# Fitting a minibinder to a monooxygenase surface

How does a small protein grip a surface that mixes oily side chains, charges and exposed backbone? Burying nonpolar groups pays, but polar groups stripped of water need new partners. That is the problem posed by this site on an antibiotic biosynthesis monooxygenase from a Planctomycetota bacterium.

Target sequence: MRIIIAEMKAAPGKRAQLIDLLNGMLEPSRMEPGCISYRYFFSSEDPDLVHFYEQWQNQAAIDEHFASDHFRDLGVRIPDLIISGPDIRIYDAAPVEPAIS

Starting 91-residue minibinder: GEEEAEEEERRRKKRRVRRYLEDLADRLREVIDENPDDPDADELEDGLEVVEVLLKGLDKPNFNSDFFLYIFNRYYLKRVMRALRRIEARR

A model of the two together, with the target as the first chain:
């Protein structure tokens, strides 16, 4: 399983427009066969700071997401809406059992 | 000292990348304009959109141009170059 954590900061006055753009990503991304989960959060300490948390089945799923029309449309529009980022971190991860024995 | 040298190298690299992307964008626009009904022109248009994101991002402080360069190189470059060659072979 792959985890993507993406961080970006809305430009001054652009938070509402960024929300509209990111909301448009939700359903198309979740409908991708390899998408396990896809959602974003705002920081409680900085209302303009956004973190995406995404779970993808494998690298092939990420490849399809990054090559998708909806991801490209996001890329076209975000330079005008953010002042920093996106900072992208990708992890190869698996659930681990709690230390219970 | 070393900070100034690293900053100058970063600026030099950014200028090389910009020139490459500008030349590529000009080539893609020319081929698209000359072949508007070619079935491979859509592939060039998709790639051109990403090149334009990169060019816009190079002028923005703290925009992650390296990530979008990775996106272009990994997911678009081969498709774009193949489409260019196929269109040129049909001219």
């Amino acid at each position: 399983m792959r985890i993507i954590i993406a961080e970006m900061k809305a430009a001054p006055g652009k938070r509402a427009q960024l929300i509209d753009l990111l909301n448009g990503m939700l359903e198309p991304s979740r409908m991708e066969p390899g998408c396990i989960s896809y959602r974003y959060f705002f920081s409680s300490e900085d209302p303009d700071l956004v973190h995406f948390y995404e779970q993808w089945q494998n690298q092939a799923a990420i490849d399809e997401h990054f090559a998708s029309d909806h991801f490209r449309d996001l890329g076209v529009r975000i330079p005008d809406l953010i002042i920093s980022g996106p900072d992208i971190r990708i992890y190869d991860a698996a659930p681990v059992e709690p230390a219970i024995s | 000292g070393e900070e100034e040298a690293e900053e100058e190298e970063r600026r030099r690299k950014k200028r090389r990348v910009r020139r490459y992307l500008e030349d590529l964008a000009d080539r893609l626009r020319e081929v698209i304009d000359e072949n508007p009904d070619d079935p491979d022109a859509d592939e060039l248009e998709d790639g051109l959109e990403v090149v334009e994101v990169l060019l816009k991002g190079l002028d923005k402080p703290n925009f992650n141009s390296d990530f979008f360069l990775y996106i272009f190189n990994r997911y678009y470059l081969k498709r774009v170059m193949r489409a260019l060659r196929r269109i040129e072979a049909r001219r």

All structures and binding effects here are computed, not measured. Each variant carries one mutation in the binder and is compared with the parent, the best design so far.

## 1. Phe63Tyr

Phe63, in a binder loop, rests against target Pro79 and Ile82. What is the expected binding outcome of adding a hydroxyl?

Prediction: Probably improved binding, and this variant becomes the parent. Tyrosine keeps the same partners, while binder Lys60 gains a hydrogen bond to the target's Pro79 backbone. The loop may settle better, though the hydroxyl has no evident partner.

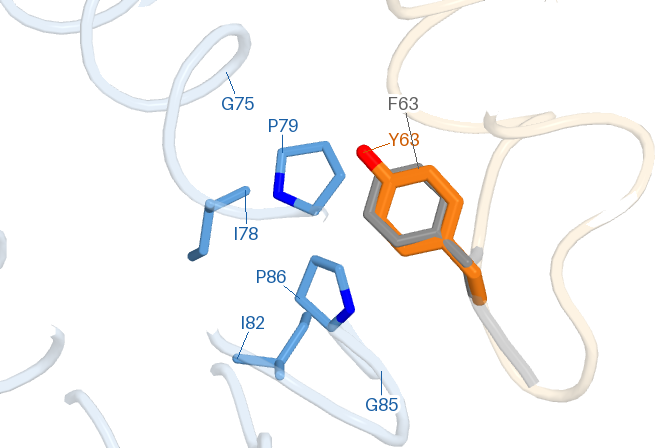
Phe63Tyr near target Pro79 and Ile82, with the old side chain gray, the new one orange and target residues blue. Only one of the repeated predictions is pictured each time, with dashes for its possible hydrogen bonds; the text goes by what most predictions agree on, which may be fewer bonds.

## 2. Tyr76Gln

Tyr76, in the binder's third helix, lies against target Ala67 and Arg72 and hydrogen-bonds to the backbone of Phe66 and Arg72. Does glutamine improve binding?

Prediction: No, it makes binding much worse, so Tyr76 stays. Glutamine keeps the packing partners and trades the Arg72 bond for one to target Ser68's backbone. A flexible amide probably fills this space less well than a ring.

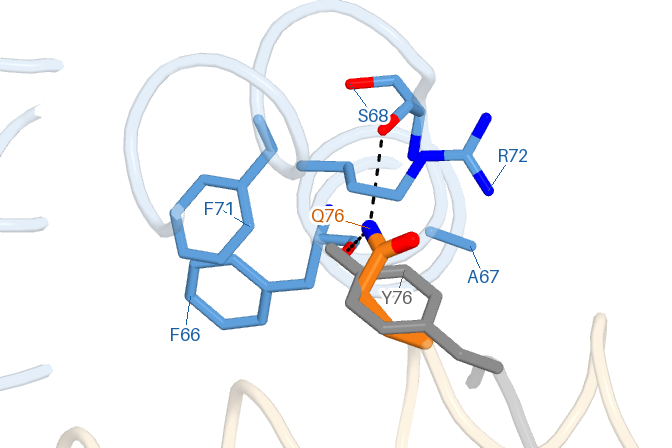
Tyr76Gln with target Phe66, Ala67, Ser68 and Arg72.

## 3. Asn62Ser

The binder's loop residue Asn62 touches target Ser84 and pairs backbone to backbone with Gly85. Does the serine variant retain less affinity than the parent?

Prediction: Yes, it retains less, and is dropped. Both interactions survive, so the contacts do not explain the loss. Asparagine may better support the loop's shape.

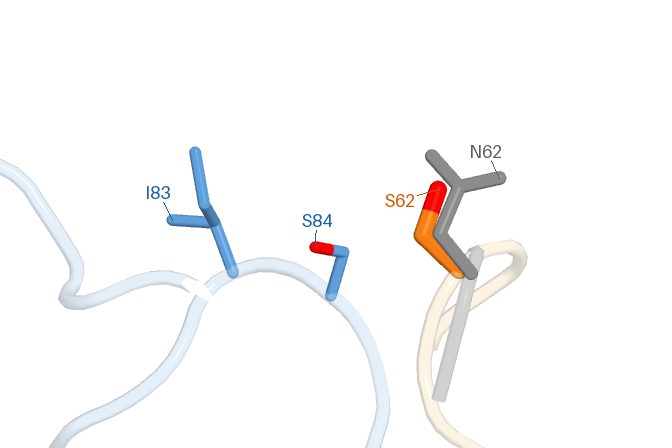
Asn62Ser beside target Ile83 and Ser84.

## 4. Phe67Ile

From the third helix, binder Phe67 meets target Phe66, Phe71 and Ile88. What should we expect from isoleucine?

Prediction: Probably greatly diminished binding; the parent stands. Isoleucine loses target Phe71, suggesting that spanning this hydrophobic patch takes a ring's reach.

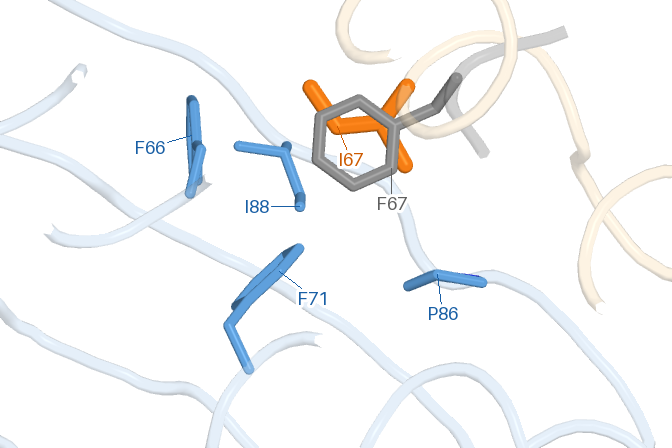
Phe67Ile among target Phe66, Phe71 and Ile88.

## 5. Asn62Ile

Return to binder Asn62, beside target Ser84 and Gly85. Does a branched hydrocarbon improve binding?

Prediction: No, binding is far worse, and asparagine remains. Isoleucine touches target Ile83 instead, and the backbone bond to Gly85 disappears. Branching near the backbone may distort the loop.

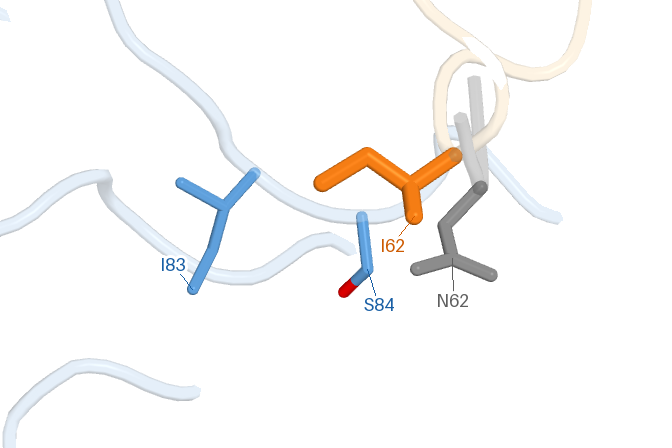
Asn62Ile next to target Ile83 and Ser84.

## 6. Lys60Phe

Lys60, in the same binder loop, leans on target Pro79 and hydrogen-bonds to the backbone of Pro79 and Ile82. Does the phenylalanine variant retain less affinity?

Prediction: Yes, far less, so it is discarded. The ring finds no lasting contact. Exposed backbone carbonyls probably call for a hydrogen-bond donor, which this side chain lacks.

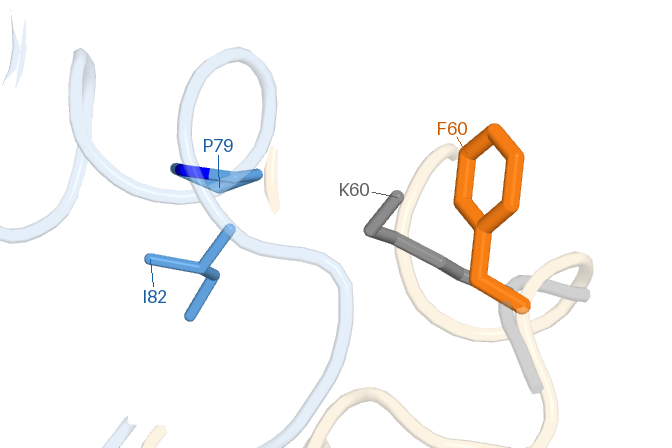
Lys60Phe with target Pro79 and Ile82.

## 7. Glu3Thr

Glu3, in the binder's first helix, has no stable contact with the target. What is the expected outcome of threonine?

Prediction: Probably unchanged binding, and the parent is kept. Threonine makes no stable contact either, which likely explains the indifference.

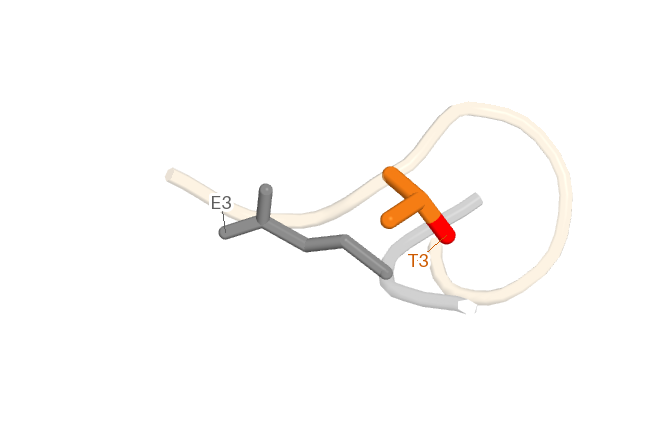
Glu3Thr, with no target residue near enough to draw.

## 8. Lys60Leu

Binder Lys60 bonds to the target backbone at Pro79 and Ile82. Does leucine improve binding?

Prediction: No, it makes binding much worse; lysine stays. Leucine nestles against target Pro79, Ile82 and Ile83, but lysine's hydrogen bonds vanish, as does the bond from binder Asn62 to target Gly85. Extra packing apparently cannot replace these polar links.

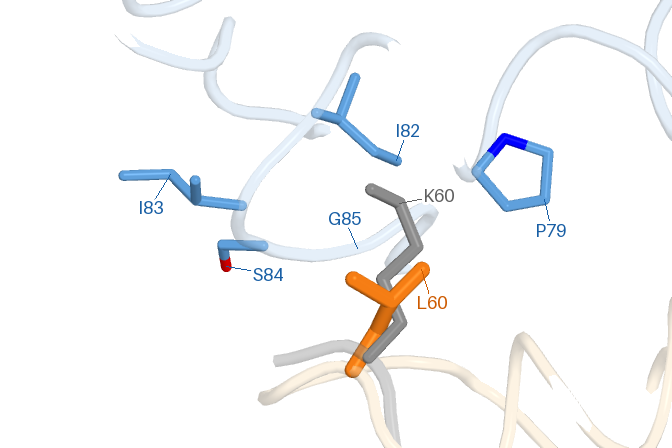
Lys60Leu near target Pro79, Ile82 and Ile83, with the old binder overlaid on the new pose.

## 9. Phe67Leu

Consider again binder Phe67, against target Phe66, Phe71 and Ile88. Does the leucine variant retain less affinity?

Prediction: Yes, much less, and it is set aside. Leucine reaches only Ile88. Both aliphatic replacements lose aromatic neighbors, so hydrophobicity alone seems insufficient.

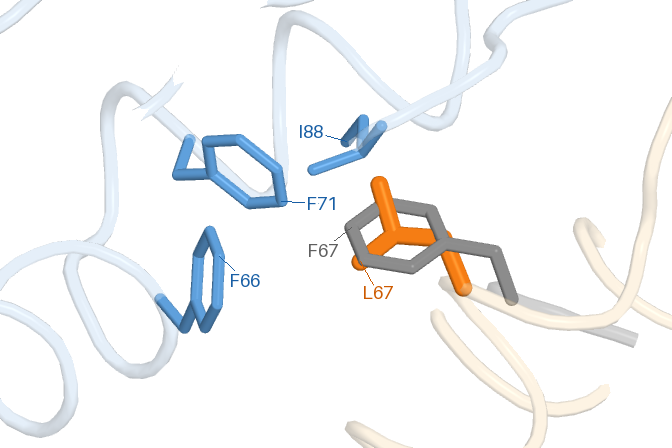
Phe67Leu facing target Phe66, Phe71 and Ile88.

## 10. Arg79Ile

Arg79, in the binder's third helix, forms a salt bridge with target Asp69 but also sits near the like-charged target Arg72. What should isoleucine do to binding?

Prediction: Probably weaken it sharply, so arginine stays. Isoleucine holds no steady contact. Losing the salt bridge seems to outweigh any relief from repulsion.

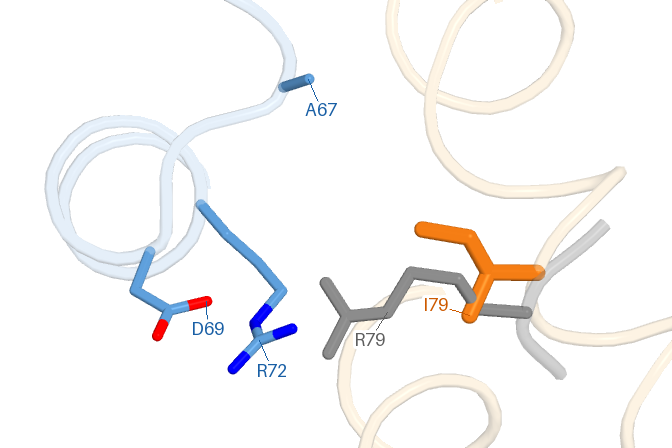
Arg79Ile near target Asp69 and Arg72.

## 11. Arg79Met

Binder Arg79 still pairs with target Asp69, close to Arg72. Does the long, flexible methionine improve binding?

Prediction: No, binding is much worse, and the parent holds. Methionine also fails to engage, and binder Tyr76 loses its bond to target Arg72. Length without charge appears inadequate.

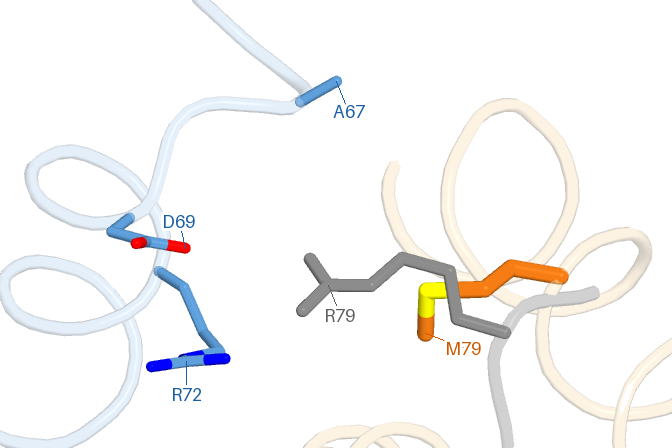
Arg79Met with target Ala67, Asp69 and Arg72.

## 12. Tyr75Trp

Tyr75, on the binder's third helix, covers target Asp63, Phe66 and Ala67 and hydrogen-bonds to Asp63. Does the tryptophan variant retain less affinity?

Prediction: Yes, far less, so tyrosine remains. Tryptophan keeps the packing partners but loses the hydrogen bond, pointing to a role for the hydroxyl.

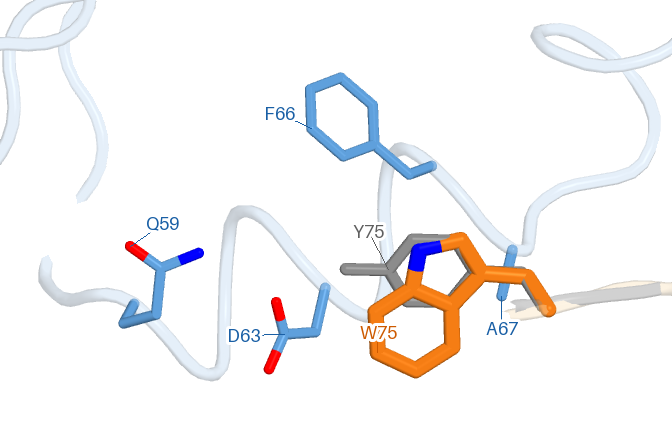
Tyr75Trp against target Asp63, Phe66 and Ala67.

## 13. Asp46Glu

Asp46, in the binder's second helix, touches target Arg72 and forms a salt bridge with it. What is the expected outcome of lengthening the acid?

Prediction: Probably diminished binding; the mutation is not kept. The bridge persists, but binder Tyr76 loses its bond to the backbone of target Arg72. The longer acid may disturb the local fit.

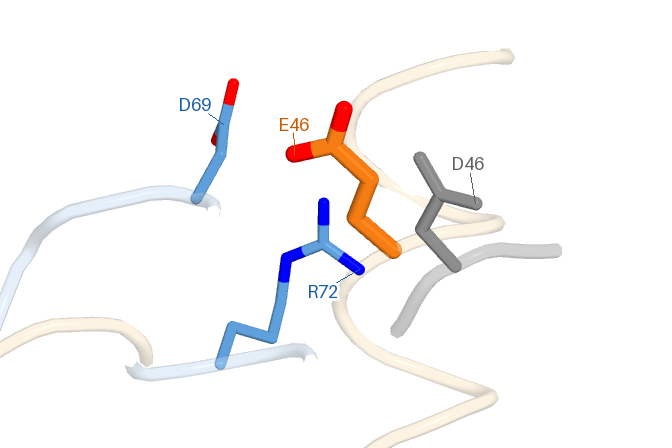
Asp46Glu near target Asp69 and Arg72.

## 14. Arg74Leu

Arg74, in the binder's third helix, only grazes target Asp63. Does leucine improve binding?

Prediction: No, it makes binding much worse, and is dropped. Leucine has no lasting contact, and binder Tyr76 loses its backbone hydrogen bonds to the target. Arginine may help position the helix or attract Asp63 from a distance.

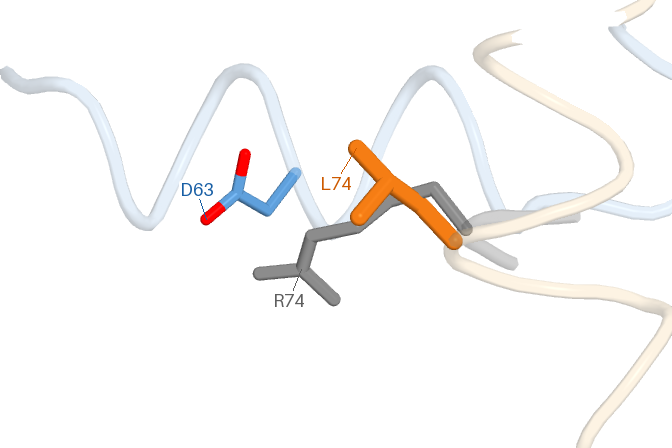
Arg74Leu with target Asp63.

## 15. Tyr75Met

Binder Tyr75 offers a hydroxyl to target Asp63 and a ring to Phe66 and Ala67. Does the methionine variant retain less affinity?

Prediction: Yes, much less; the parent stands. Methionine touches only Asp63, without a hydrogen bond. Like tryptophan, it probably suffers for lacking that hydroxyl, and it sheds packing too.

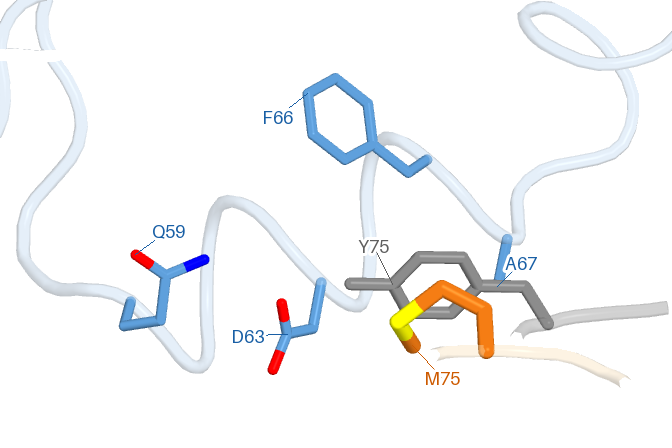
Tyr75Met beside target Asp63, Phe66 and Ala67.

## 16. Arg74Tyr

Binder Arg74 is in marginal contact with target Asp63. What should we expect from tyrosine?

Prediction: Probably greatly diminished binding, so arginine stays. The complex cannot be modelled reliably, leaving no contacts to interpret. Both replacements remove positive charge, a possible common cause.

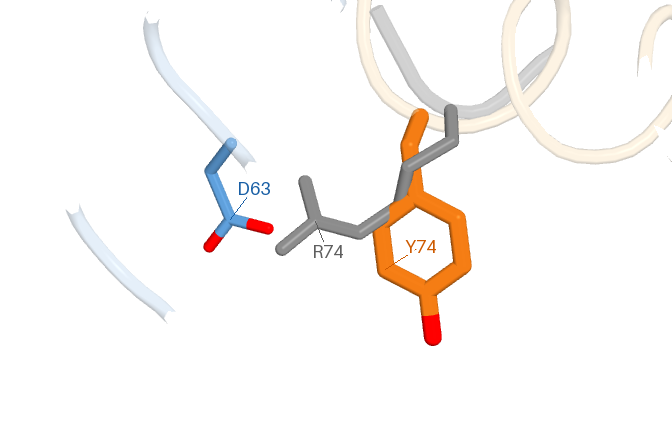
Arg74Tyr with target Asp63.

## 17. Val53Ala

Val53, in the binder's second helix, presses against target Val76 and Pro79. Does alanine improve binding?

Prediction: Yes, and this variant becomes the parent. Alanine keeps only Val76, but binder Lys56 now packs against target Asp80, and binder Tyr63 against target Ile78. Less bulk may let its neighbors settle closer.

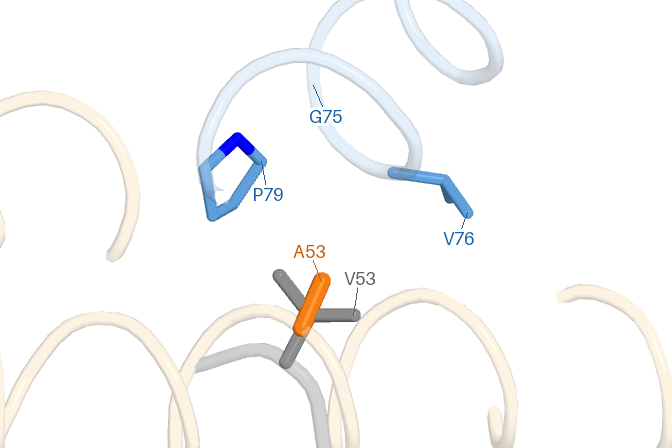
Val53Ala near target Gly75, Val76 and Pro79.

## What this target wants

The best design combines Phe63Tyr and Val53Ala. It is predicted to bind far better than the starting design, with a confidently modelled interface.

Final sequence: GEEEAEEEERRRKKRRVRRYLEDLADRLREVIDENPDDPDADELEDGLEVVEALLKGLDKPNYNSDFFLYIFNRYYLKRVMRALRRIEARR

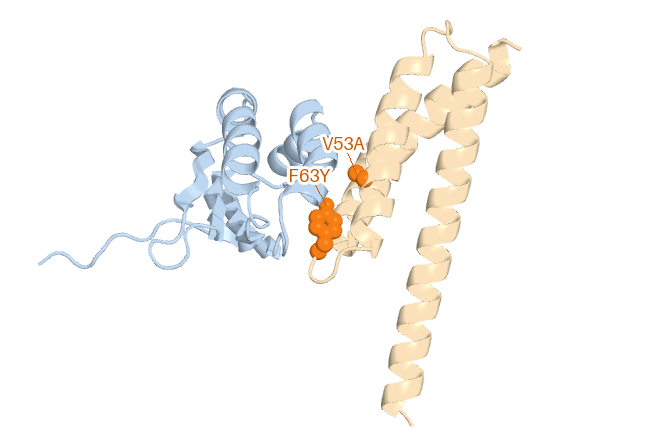
The final complex, with the target pale blue, the binder pale orange and the mutated side chains as orange spheres.

On the binder's third helix, the predictions favor aromatics: Phe67 against target Phe66, Phe71 and Ile88, Tyr75 bonding to target Asp63, and Tyr76 bonding to the target backbone. Binder Phe68 and Ile71, both untested, extend this packing. Arginine is preferred at binder positions 74 and 79, although the final model shows a salt bridge for neither.

In the binder's loop, they favor the donor Lys60, Asn62 with its backbone bond to target Gly85, and Tyr63 against target Ile78, Pro79 and Ile82. On the second helix, they favor the short acid Asp46 opposite target Arg72 and the small Ala53 opposite target Val76.

The predictions argue against replacing the loop's polar residues or those arginines with hydrophobic ones, and against exchanging the third helix's tested rings, even for side chains that touch the same neighbors.